# Substitutions in an antibody Fv against a DUF3850 protein

The target is a DUF3850 domain-containing protein from Planctomycetota.

Target sequence: MTYEEIFEYVDAEPFRPFRIQMVSGRTFDIRHPENIRVGEHAVVVFEYQSDNDRVFERFKMLGLSLIETIEHIDSPMAQN

Starting Fv, numbered sequentially along each chain: VH: EVQLVESGGVLVKPGGSLKLSCAASGFTFSKHDMSWVRQTPEKRLEWVATIKHKRGETYYTDDVKGRFTVSRDNARNNLFLQMSHLRSEDTGIYYCSRAEQYGDFEFWGRGTTLTVSS VL: DIQMTQSPTSLSVSVGETVTITCRISENVGIYLAWYQQKEGKSPQLLVYAAAVLGDGVPSRFSGSGSGTQYSLKINSLQSEDFGNYYCQHHKNGLSTFGGGTKVEIK

This is the structural model for those sequences.
């Protein structure tokens, strides 16, 4: 996927939670725009400590070419 | 490839006015916040102004409020800084930069030099 | 206004030494802290953003750390191309401020 395709999900107003699916099948759920930075070559996903929102625990770098799909996950589909 | 090219820096007398321009390419300009950062002769870096891509909100360092206006032309991928009531303290190299998601500046132009002197 | 104190103002070091530069801030800025390198005659270049994340293409001998009101940039095994000026920068509520800078030069 391209930088701009991914950035549109991050920059959306209102923001909607989304899921990144890697070609490996691994997924990453983005529930806040502060949890992700879209770079020219990679996306950085931040994992915050649950009891300290000011300090992230770790981060993952995801190559843009290894991202297969992005989809919104705020749907109430589980109610049906 | 992100490219930022500043222009318009010249010698101006105190009290004068000047408009700086920055031509942007290699990214969707209208979807990004843009900033001006200046460097003094003493090599200090000073953030000057930011214009947001959403709703055109503007932010200024206190020293330039009321004297400088940042603006953008999304159709032509241009950023501007309109300066008035220039002082000798405004002397420096003015950089155009894309403001990133955490307020950092990843891409910088080469700068344009403003000199304010009698 | 948020005040930033960057220290030291200058360092005289040899290739292979480890360098630490400190930025102290008058209030908590969380992850909104970045570090820049500027070589003579060049524009600044991003080294670290979000306090600890290396920018694209930045060598792993650079590292950022800290939280709250105190942050550090560390250069392990300094190389000849690392001489220059270093700046911290914070962002909060639409406003940005740079530290006063640190000149790193050959001993």
């Amino acid at each position: 996927m391209t930088y701009e395709e991914i950035f549109e999900y991050v920059d959306a107003e209102p923001f909607r939670p989304f899921r990144i699916q890697m070609v490996s099948g691994r997924t990453f759920d983005i529930r806040h725009p502060e949890n992700i930075r879209v770079g020219e070559h990679a996306v950085v996903v931040f994992e915050y400590q649950s009891d300290n929102d000011r300090v992230f625990e770790r981060f993952k770098m995801l190559g843009l070419s290894l991202i297969e799909t992005i989809e919104h996950i705020d749907s109430p589909m589980a109610q049906n | 490839e992100v490219q930022l090219v500043e222009s318009g820096g010249v010698l101006v007398k105190p009290g004068g006015s000047l408009k700086l321009s920055c031509a942007a390419s290699g990214f969707t300009f209208s979807k990004h916040d843009m900033s001006w950062v200046r460097q003094t002769p003493e090599k200090r870096l000073e953030w000057v102004a930011t214009i947001k891509h959403k709703r055109g909100e503007t932010y200024y360092t206190d020293d330039v409020k009321g004297r400088f206006t940042v603006s953008r032309d999304n159709a032509r991928n241009n950023l501007f800084l309109q300066m008035s009531h220039l002082r000798s303290e405004d002397t420096g190299i003015y950089y155009c930069s894309r403001a990133e998601q955490y307020g950092d500046f990843e891409f910088w132009g080469r700068g344009t030099t403003l000199t304010v002197s009698s | 206004d948020i005040q930033m104190t960057q220290s030291p103002t200058s360092l005289s070091v040899s290739v292979g030494e480890t360098v630490t530069i400190t930025c102290r801030i008058s209030e908590n800025v969380g992850i909104y802290l970045a570090w820049y390198q500027q070589k003579e005659g060049k524009s600044p270049q991003l080294l670290v953003y979000a306090a600890a994340v290396l920018g694209d293409g930045v060598p792993s001998r650079f590292s950022g750390s800290g939280s709250g009101t105190q942050y550090s940039l560390k250069i392990n095994s300094l190389q000849s191309e690392d001489f220059g000026n270093y700046y911290c920068q914070h962002h909060k509520n639409g406003l940005s401020t740079f530290g006063g800078g640190t000149k790193v030069e050959i001993k």

The structures and binding effects described here are computed estimates that only experiments could confirm.

## CDR-L2 and the heavy-chain loops

Is light-chain D56G a gain, a loss or neutral for binding? It is predicted to be neutral. Asp56, in CDR-L2, only grazes target Glu40 and His41, and glycine makes no lasting contact, so there seems to be little to lose. The parent sequence, meaning the best design so far, stays the same and is replaced only when a mutant improves on it.

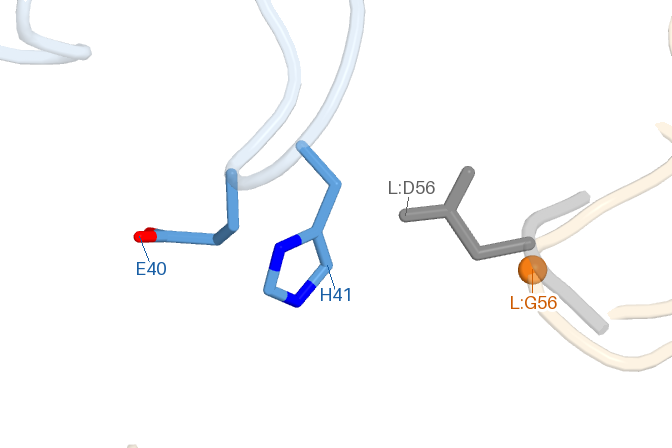
Light-chain D56G beside target Glu40 and His41, with the old side chain in gray, the new one in orange and target residues in blue. Each close-up shows one of several predicted models, with close polar atoms joined by dashes; only those that persist from model to model count as bonds in the text.

Does heavy-chain K54R+D104I weaken binding? Yes, it is predicted to. In the parent sequence, Lys54 of CDR-H2 forms salt bridges with target Asp11 and Glu13 and hydrogen-bonds to the Asp11 backbone, while Asp104 of CDR-H3 pairs with target Arg37. Arginine keeps the positive charge in a different shape, and isoleucine cannot form a salt bridge. The mutant cannot be placed reliably on the target, and neither substitution can be blamed alone.

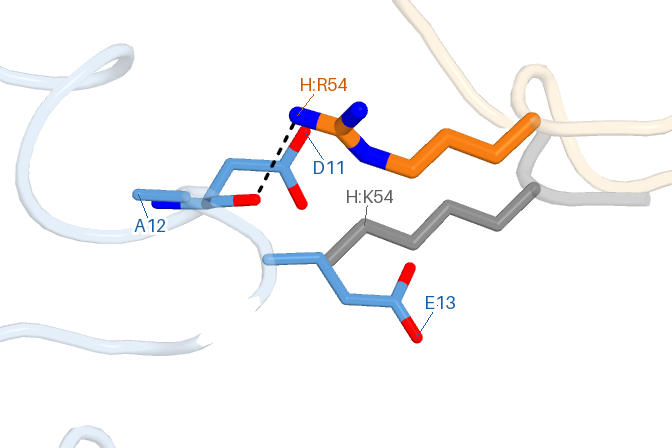
Heavy-chain K54R with target Asp11, Ala12 and Glu13.

Would heavy-chain Q101Y disrupt binding to the target? Yes, modelled binding is severely disrupted. Gln101, in CDR-H3, lies against target Phe7 and Arg37 and hydrogen-bonds to the strand backbone at Ile36 and Val38. A glutamine amide can both donate and accept hydrogen bonds, which suits exposed backbone. A bulky tyrosine probably cannot reproduce that fit, though the mutant's binding geometry is uncertain.

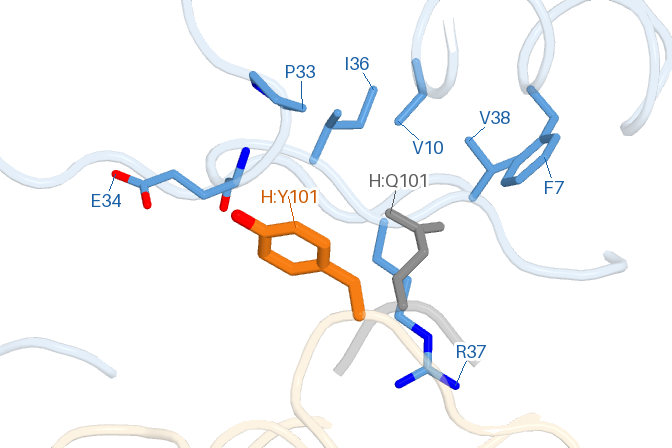
Heavy-chain Q101Y among target residues including Phe7, Ile36, Arg37 and Val38.

## Around target Arg37

Does heavy-chain D104Y + light-chain N28V count as a gain, a loss or neutral? Neutral, by prediction. Tyr104 replaces the salt bridge to target Arg37 with a hydrogen bond, which may be an adequate substitute. Position 28, in CDR-L1, has no stable contact as either residue. Elsewhere, light-chain Ile31 comes to rest against target Glu34, and heavy-chain His32 loses its hydrogen bond to target Tyr3. Neither substitution is kept.

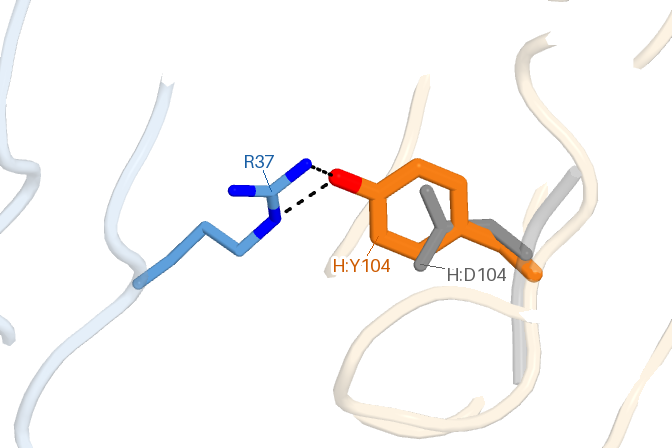
Heavy-chain D104Y with target Arg37.

Does light-chain Y49F weaken binding? No, computed binding looks unaffected. This framework residue lies against target Arg37 as either tyrosine or phenylalanine, suggesting that the ring supplies the contact and the hydroxyl is dispensable. The parent sequence keeps Tyr49.

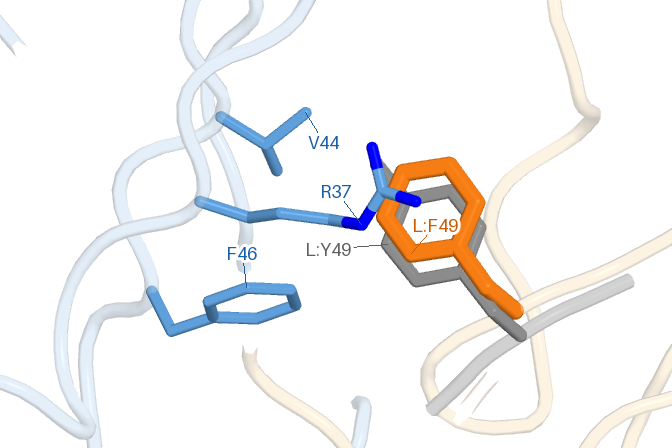
Light-chain Y49F with target Arg37, Val44 and Phe46.

Would heavy-chain R55S + light-chain Y49K disrupt binding? Yes, binding is expected to suffer. Serine removes the charge with which Arg55, in CDR-H2, pairs with target Glu13. Lysine puts a positive charge where the Tyr49 ring meets the positive target Arg37. Repulsion there is plausible, but the two substitutions come together and the mutant has no dependable modelled placement.

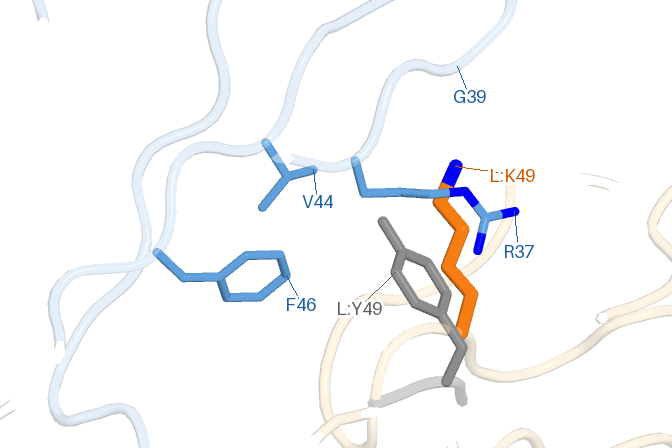
Light-chain Y49K with target Arg37, Gly39, Val44 and Phe46.

Is heavy-chain D104S a gain, a loss or neutral? A predicted loss. Serine is uncharged and cannot keep the salt bridge from Asp104 to target Arg37. How the mutant sits is unclear, but serine may also be too short to supply the hydrogen bond that tyrosine makes from this position.

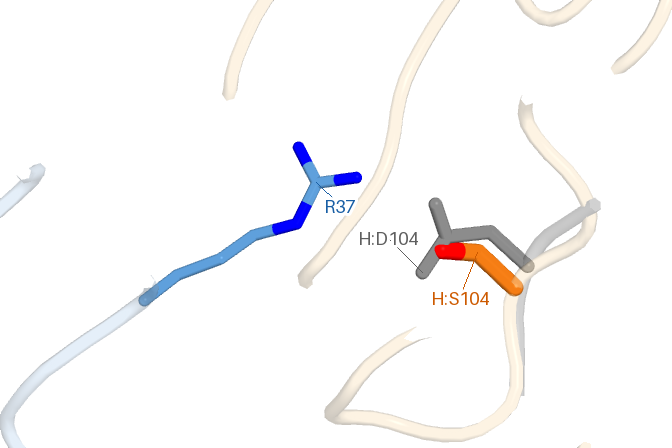
Heavy-chain D104S with target Arg37.

## CDR-H1 and CDR-H2

Does heavy-chain F27Q weaken binding? No, predicted binding is about the same. Phe27, in CDR-H1, only brushes target Glu4, and glutamine finds no regular partner, so the position appears peripheral. The hydrogen bond from heavy-chain His32 to target Tyr3 disappears without evident cost. The substitution is not retained.

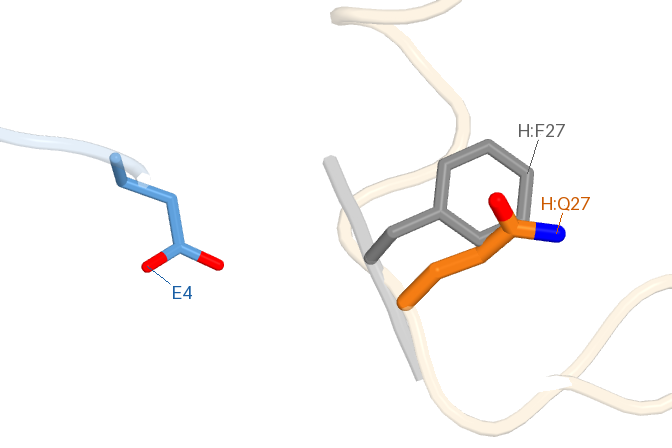
Heavy-chain F27Q with target Glu4.

Would heavy-chain R55I disrupt binding? No, binding looks undisturbed in the model. Isoleucine gives up the salt bridge to target Glu13, and the antibody shifts. Heavy-chain Thr28 and Lys31 gain hydrogen bonds to target Asp11, while heavy-chain Lys31, His32 and His53 lose their polar links to target Glu8, Tyr3 and Asp11, respectively. The new contacts may offset the lost ones. Arg55 stays in the parent sequence.

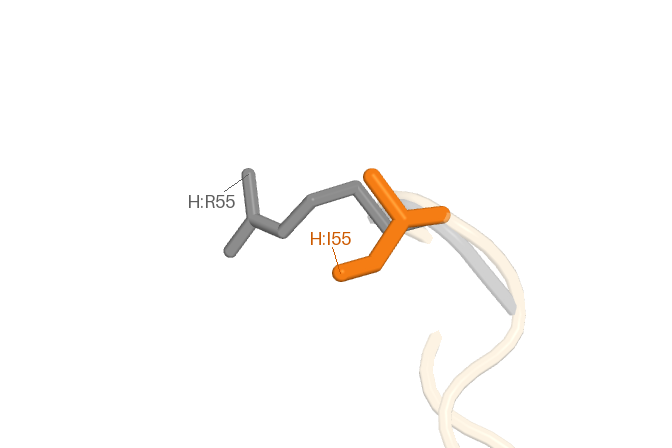
Heavy-chain R55I, with the old binder laid onto the new pose and no target residue near enough to draw.

Where does heavy-chain H32M fall: gain, loss or neutral? It is computed to be neutral. His32, in CDR-H1, hydrogen-bonds to target Tyr3 and nestles against both Tyr3 and Phe7 on a helix. Methionine only skims those rings. The contacts do not explain why this costs so little, and the mutant is set aside.

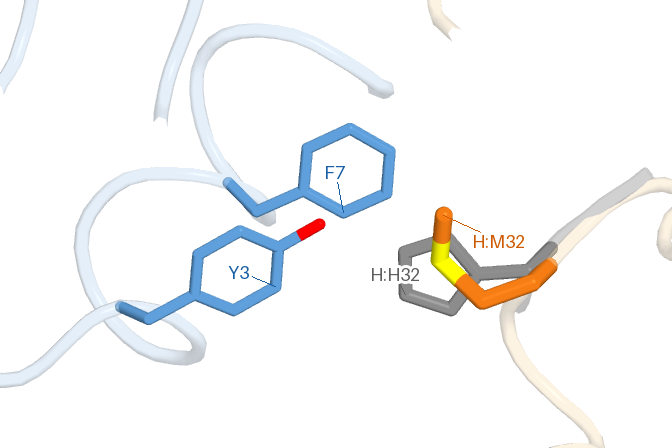
Heavy-chain H32M with target Tyr3 and Phe7.

## CDR-H3 and the surrounding loops

Does heavy-chain Y102F weaken binding? No, it strengthens predicted binding. Tyr102, in CDR-H3, sits against target Glu34, Arg37 and Phe46 and hydrogen-bonds to the backbone of Glu34 and Ile36. Phenylalanine keeps the packing without those bonds, and light-chain Tyr32 gains a contact with target Arg54. Burying a hydroxyl means stripping away its water, and here the hydrogen bonds may not repay that cost. Phe102 joins the parent sequence.

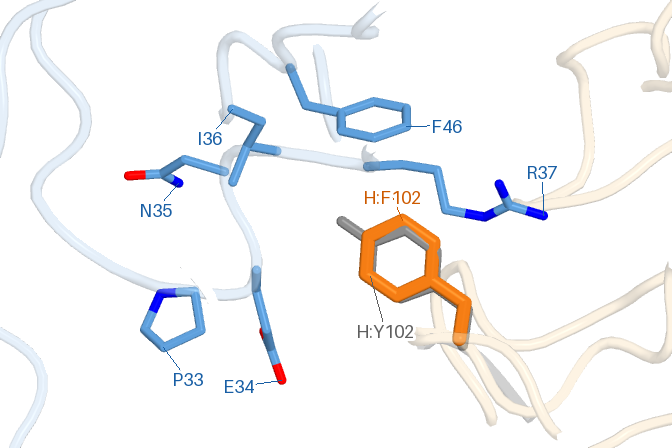
Heavy-chain Y102F among target residues including Glu34, Ile36, Arg37 and Phe46.

Would heavy-chain F102S + light-chain G30D disrupt binding? Yes, the mutant is predicted to bind less well. Ser102 touches and hydrogen-bonds to target Arg37 but lacks the ring's contacts with Glu34 and Phe46. Position 30, in CDR-L1, grazes target Arg54 both before and after. Light-chain Tyr32 loses its hold on target Glu34 and Arg54, although light-chain Tyr49 picks up target Val44. The missing ring is a likely cause, but the added aspartate may contribute.

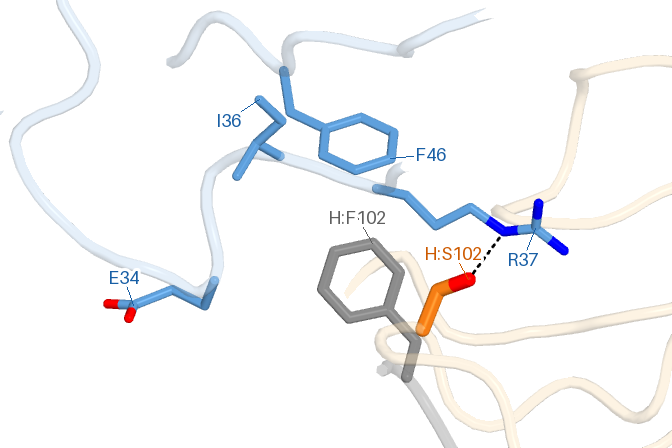
Heavy-chain F102S with target Glu34, Ile36, Arg37 and Phe46.

Is heavy-chain H32Q + light-chain D56S a gain, a loss or neutral? A predicted gain. Gln32 keeps the hydrogen bond and packing with target Tyr3 but lets go of Phe7. Ser56 has no persistent contact, whereas aspartate brushes target His41. Heavy-chain Val2 now meets target Glu40 and light-chain Ala52 meets target Phe56, while light-chain Tyr32 parts from target Arg54.

Removing an acid near target Glu40 might help, yet D56G also removes it and is neutral. The credit cannot be assigned to either substitution, and both enter the parent sequence.

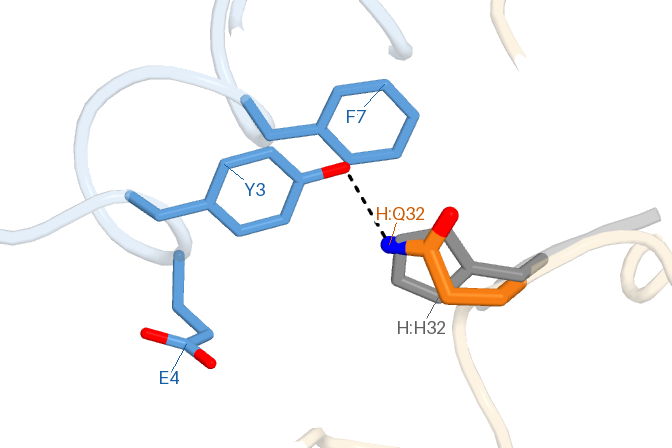
Heavy-chain H32Q with target Tyr3, Glu4 and Phe7.

## The charged contacts and CDR-L1

Does heavy-chain R55K + light-chain Y49D weaken binding? Yes, in the prediction it does. Asp49 trades ring packing on target Arg37 for a salt bridge, while heavy-chain positions 55 and 54 both lose their salt bridges to target Glu13. Heavy-chain Gln101 exchanges target Phe7 for Val10 and the Pro33 backbone, and heavy-chain Val2 leaves target Glu40. The new charge pair apparently fails to cover these losses, though the effects of the two substitutions cannot be separated.

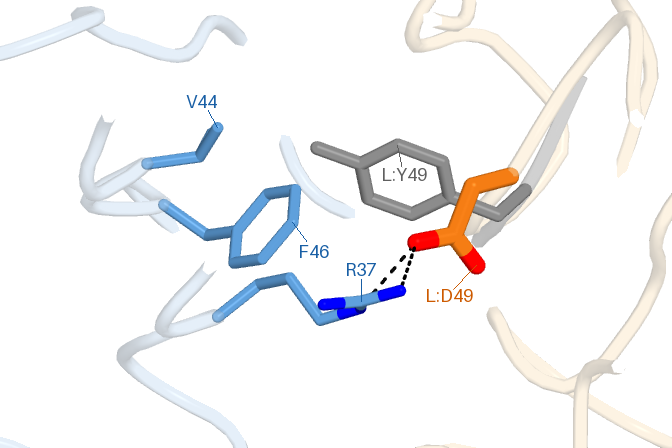
Light-chain Y49D with target Arg37, Val44 and Phe46.

Would heavy-chain D104N disrupt binding? Yes, computed binding falls sharply. Asparagine is close to aspartate in size but has no charge, and it no longer holds target Arg37. Heavy-chain Glu100 also loses contact with that arginine, and heavy-chain Val2 and Phe107 come away from target Glu40. Taken with the other mutants at 104, this suggests that the position must engage Arg37, either by charge or through a long hydrogen-bonding side chain such as tyrosine.

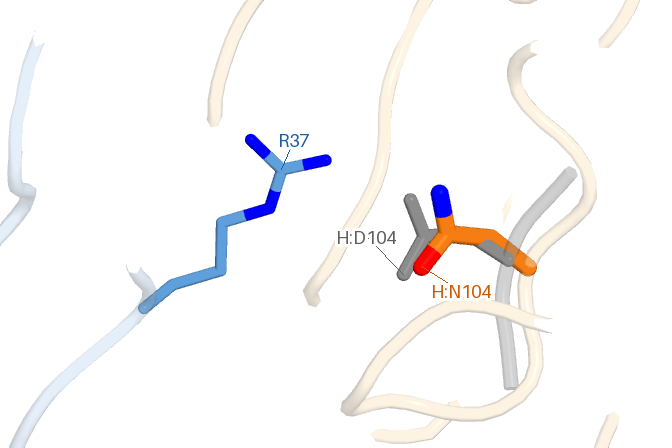
Heavy-chain D104N with target Arg37.

Does heavy-chain K54P + light-chain V29I amount to a gain, a loss or no change? A large predicted loss. Proline cannot make the salt bridges from Lys54 to target Asp11 and Glu13, and it may distort CDR-H2. Val29, in CDR-L1, has no consistent target contact in the parent sequence. That makes proline the likelier cause, but it is not tested alone and the mutant's placement is unreliable.

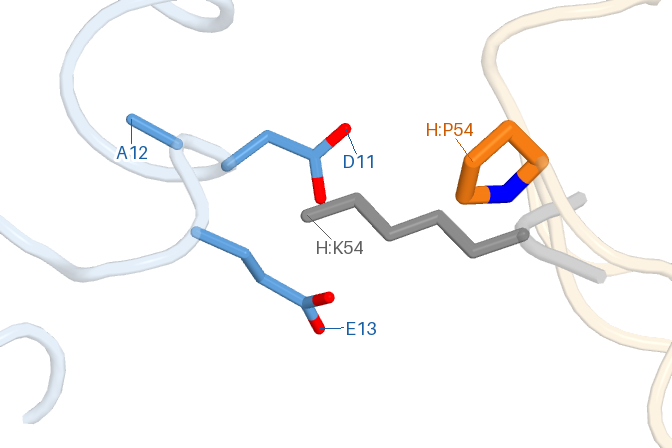
Heavy-chain K54P laid onto the earlier design's pose, with target Asp11, Ala12 and Glu13.

Does light-chain G30P weaken binding? No, it is expected to strengthen it. Gly30 makes no stable contact in the parent sequence, and proline only just reaches target Val55, while light-chain Ala52 loses its contact with target Phe56. These changes hardly explain the gain. Proline restricts the backbone far more than glycine does, so it may steady CDR-L1 in a useful shape. The substitution is kept.

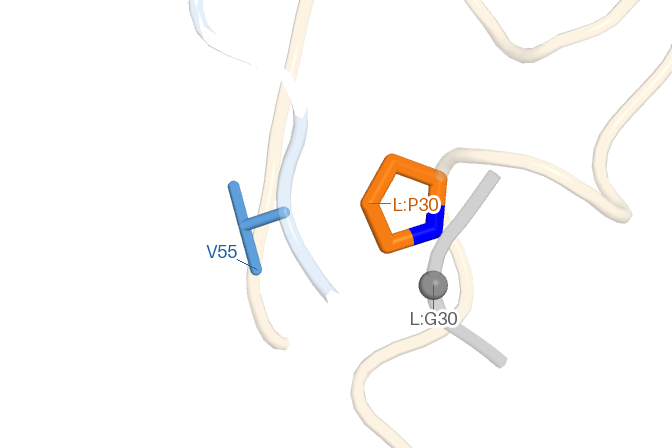
Light-chain G30P with target Val55, the old binder laid onto the new pose.

## The whole interface

The best design carries heavy-chain H32Q+Y102F and light-chain G30P+D56S. It is predicted to bind far better than the starting Fv, and its interface is modelled with confidence.

Final Fv: VH: EVQLVESGGVLVKPGGSLKLSCAASGFTFSKQDMSWVRQTPEKRLEWVATIKHKRGETYYTDDVKGRFTVSRDNARNNLFLQMSHLRSEDTGIYYCSRAEQFGDFEFWGRGTTLTVSS VL: DIQMTQSPTSLSVSVGETVTITCRISENVPIYLAWYQQKEGKSPQLLVYAAAVLGSGVPSRFSGSGSGTQYSLKINSLQSEDFGNYYCQHHKNGLSTFGGGTKVEIK

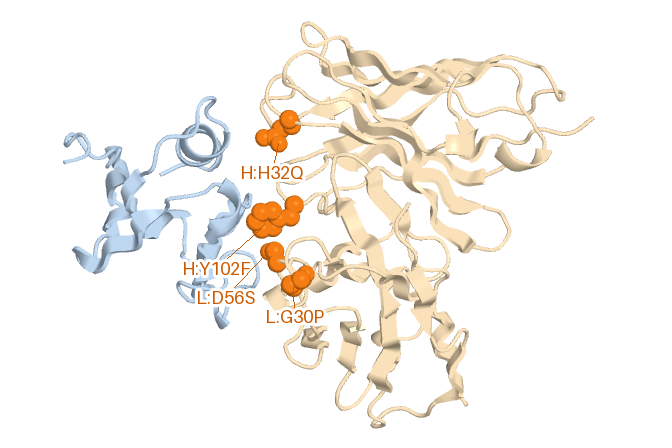
The final complex, with the target in pale blue, the binder in pale orange and side chains that differ from the start as orange spheres.

What does this target want from a binder? The predictions favor one that surrounds target Arg37. In CDR-H3, that means acids at heavy-chain 104 and 106, a glutamine at 101 to hydrogen-bond to the neighbouring strand backbone, and a nonpolar ring at 102 against target Glu34, Arg37 and Phe46. An aromatic residue at light-chain 49 adds packing on Arg37, while light-chain Ala50 and Val53, neither of them varied, cover the hydrophobic target patch of Val44, Phe46 and Phe59.

The target's acidic residues are met by positive side chains, notably heavy-chain Lys54 at target Asp11 and Glu13, whereas heavy-chain Arg55 appears replaceable. Toward the edges, the predictions favor proline at light-chain 30, and glutamine at heavy-chain 32 together with serine at light-chain 56.

They argue against tyrosine at heavy-chain 101 and short uncharged side chains at heavy-chain 104. With less certainty, since the evidence comes from paired substitutions, they also disfavor replacing heavy-chain Lys54, removing the ring at heavy-chain 102, or putting either charge at light-chain 49.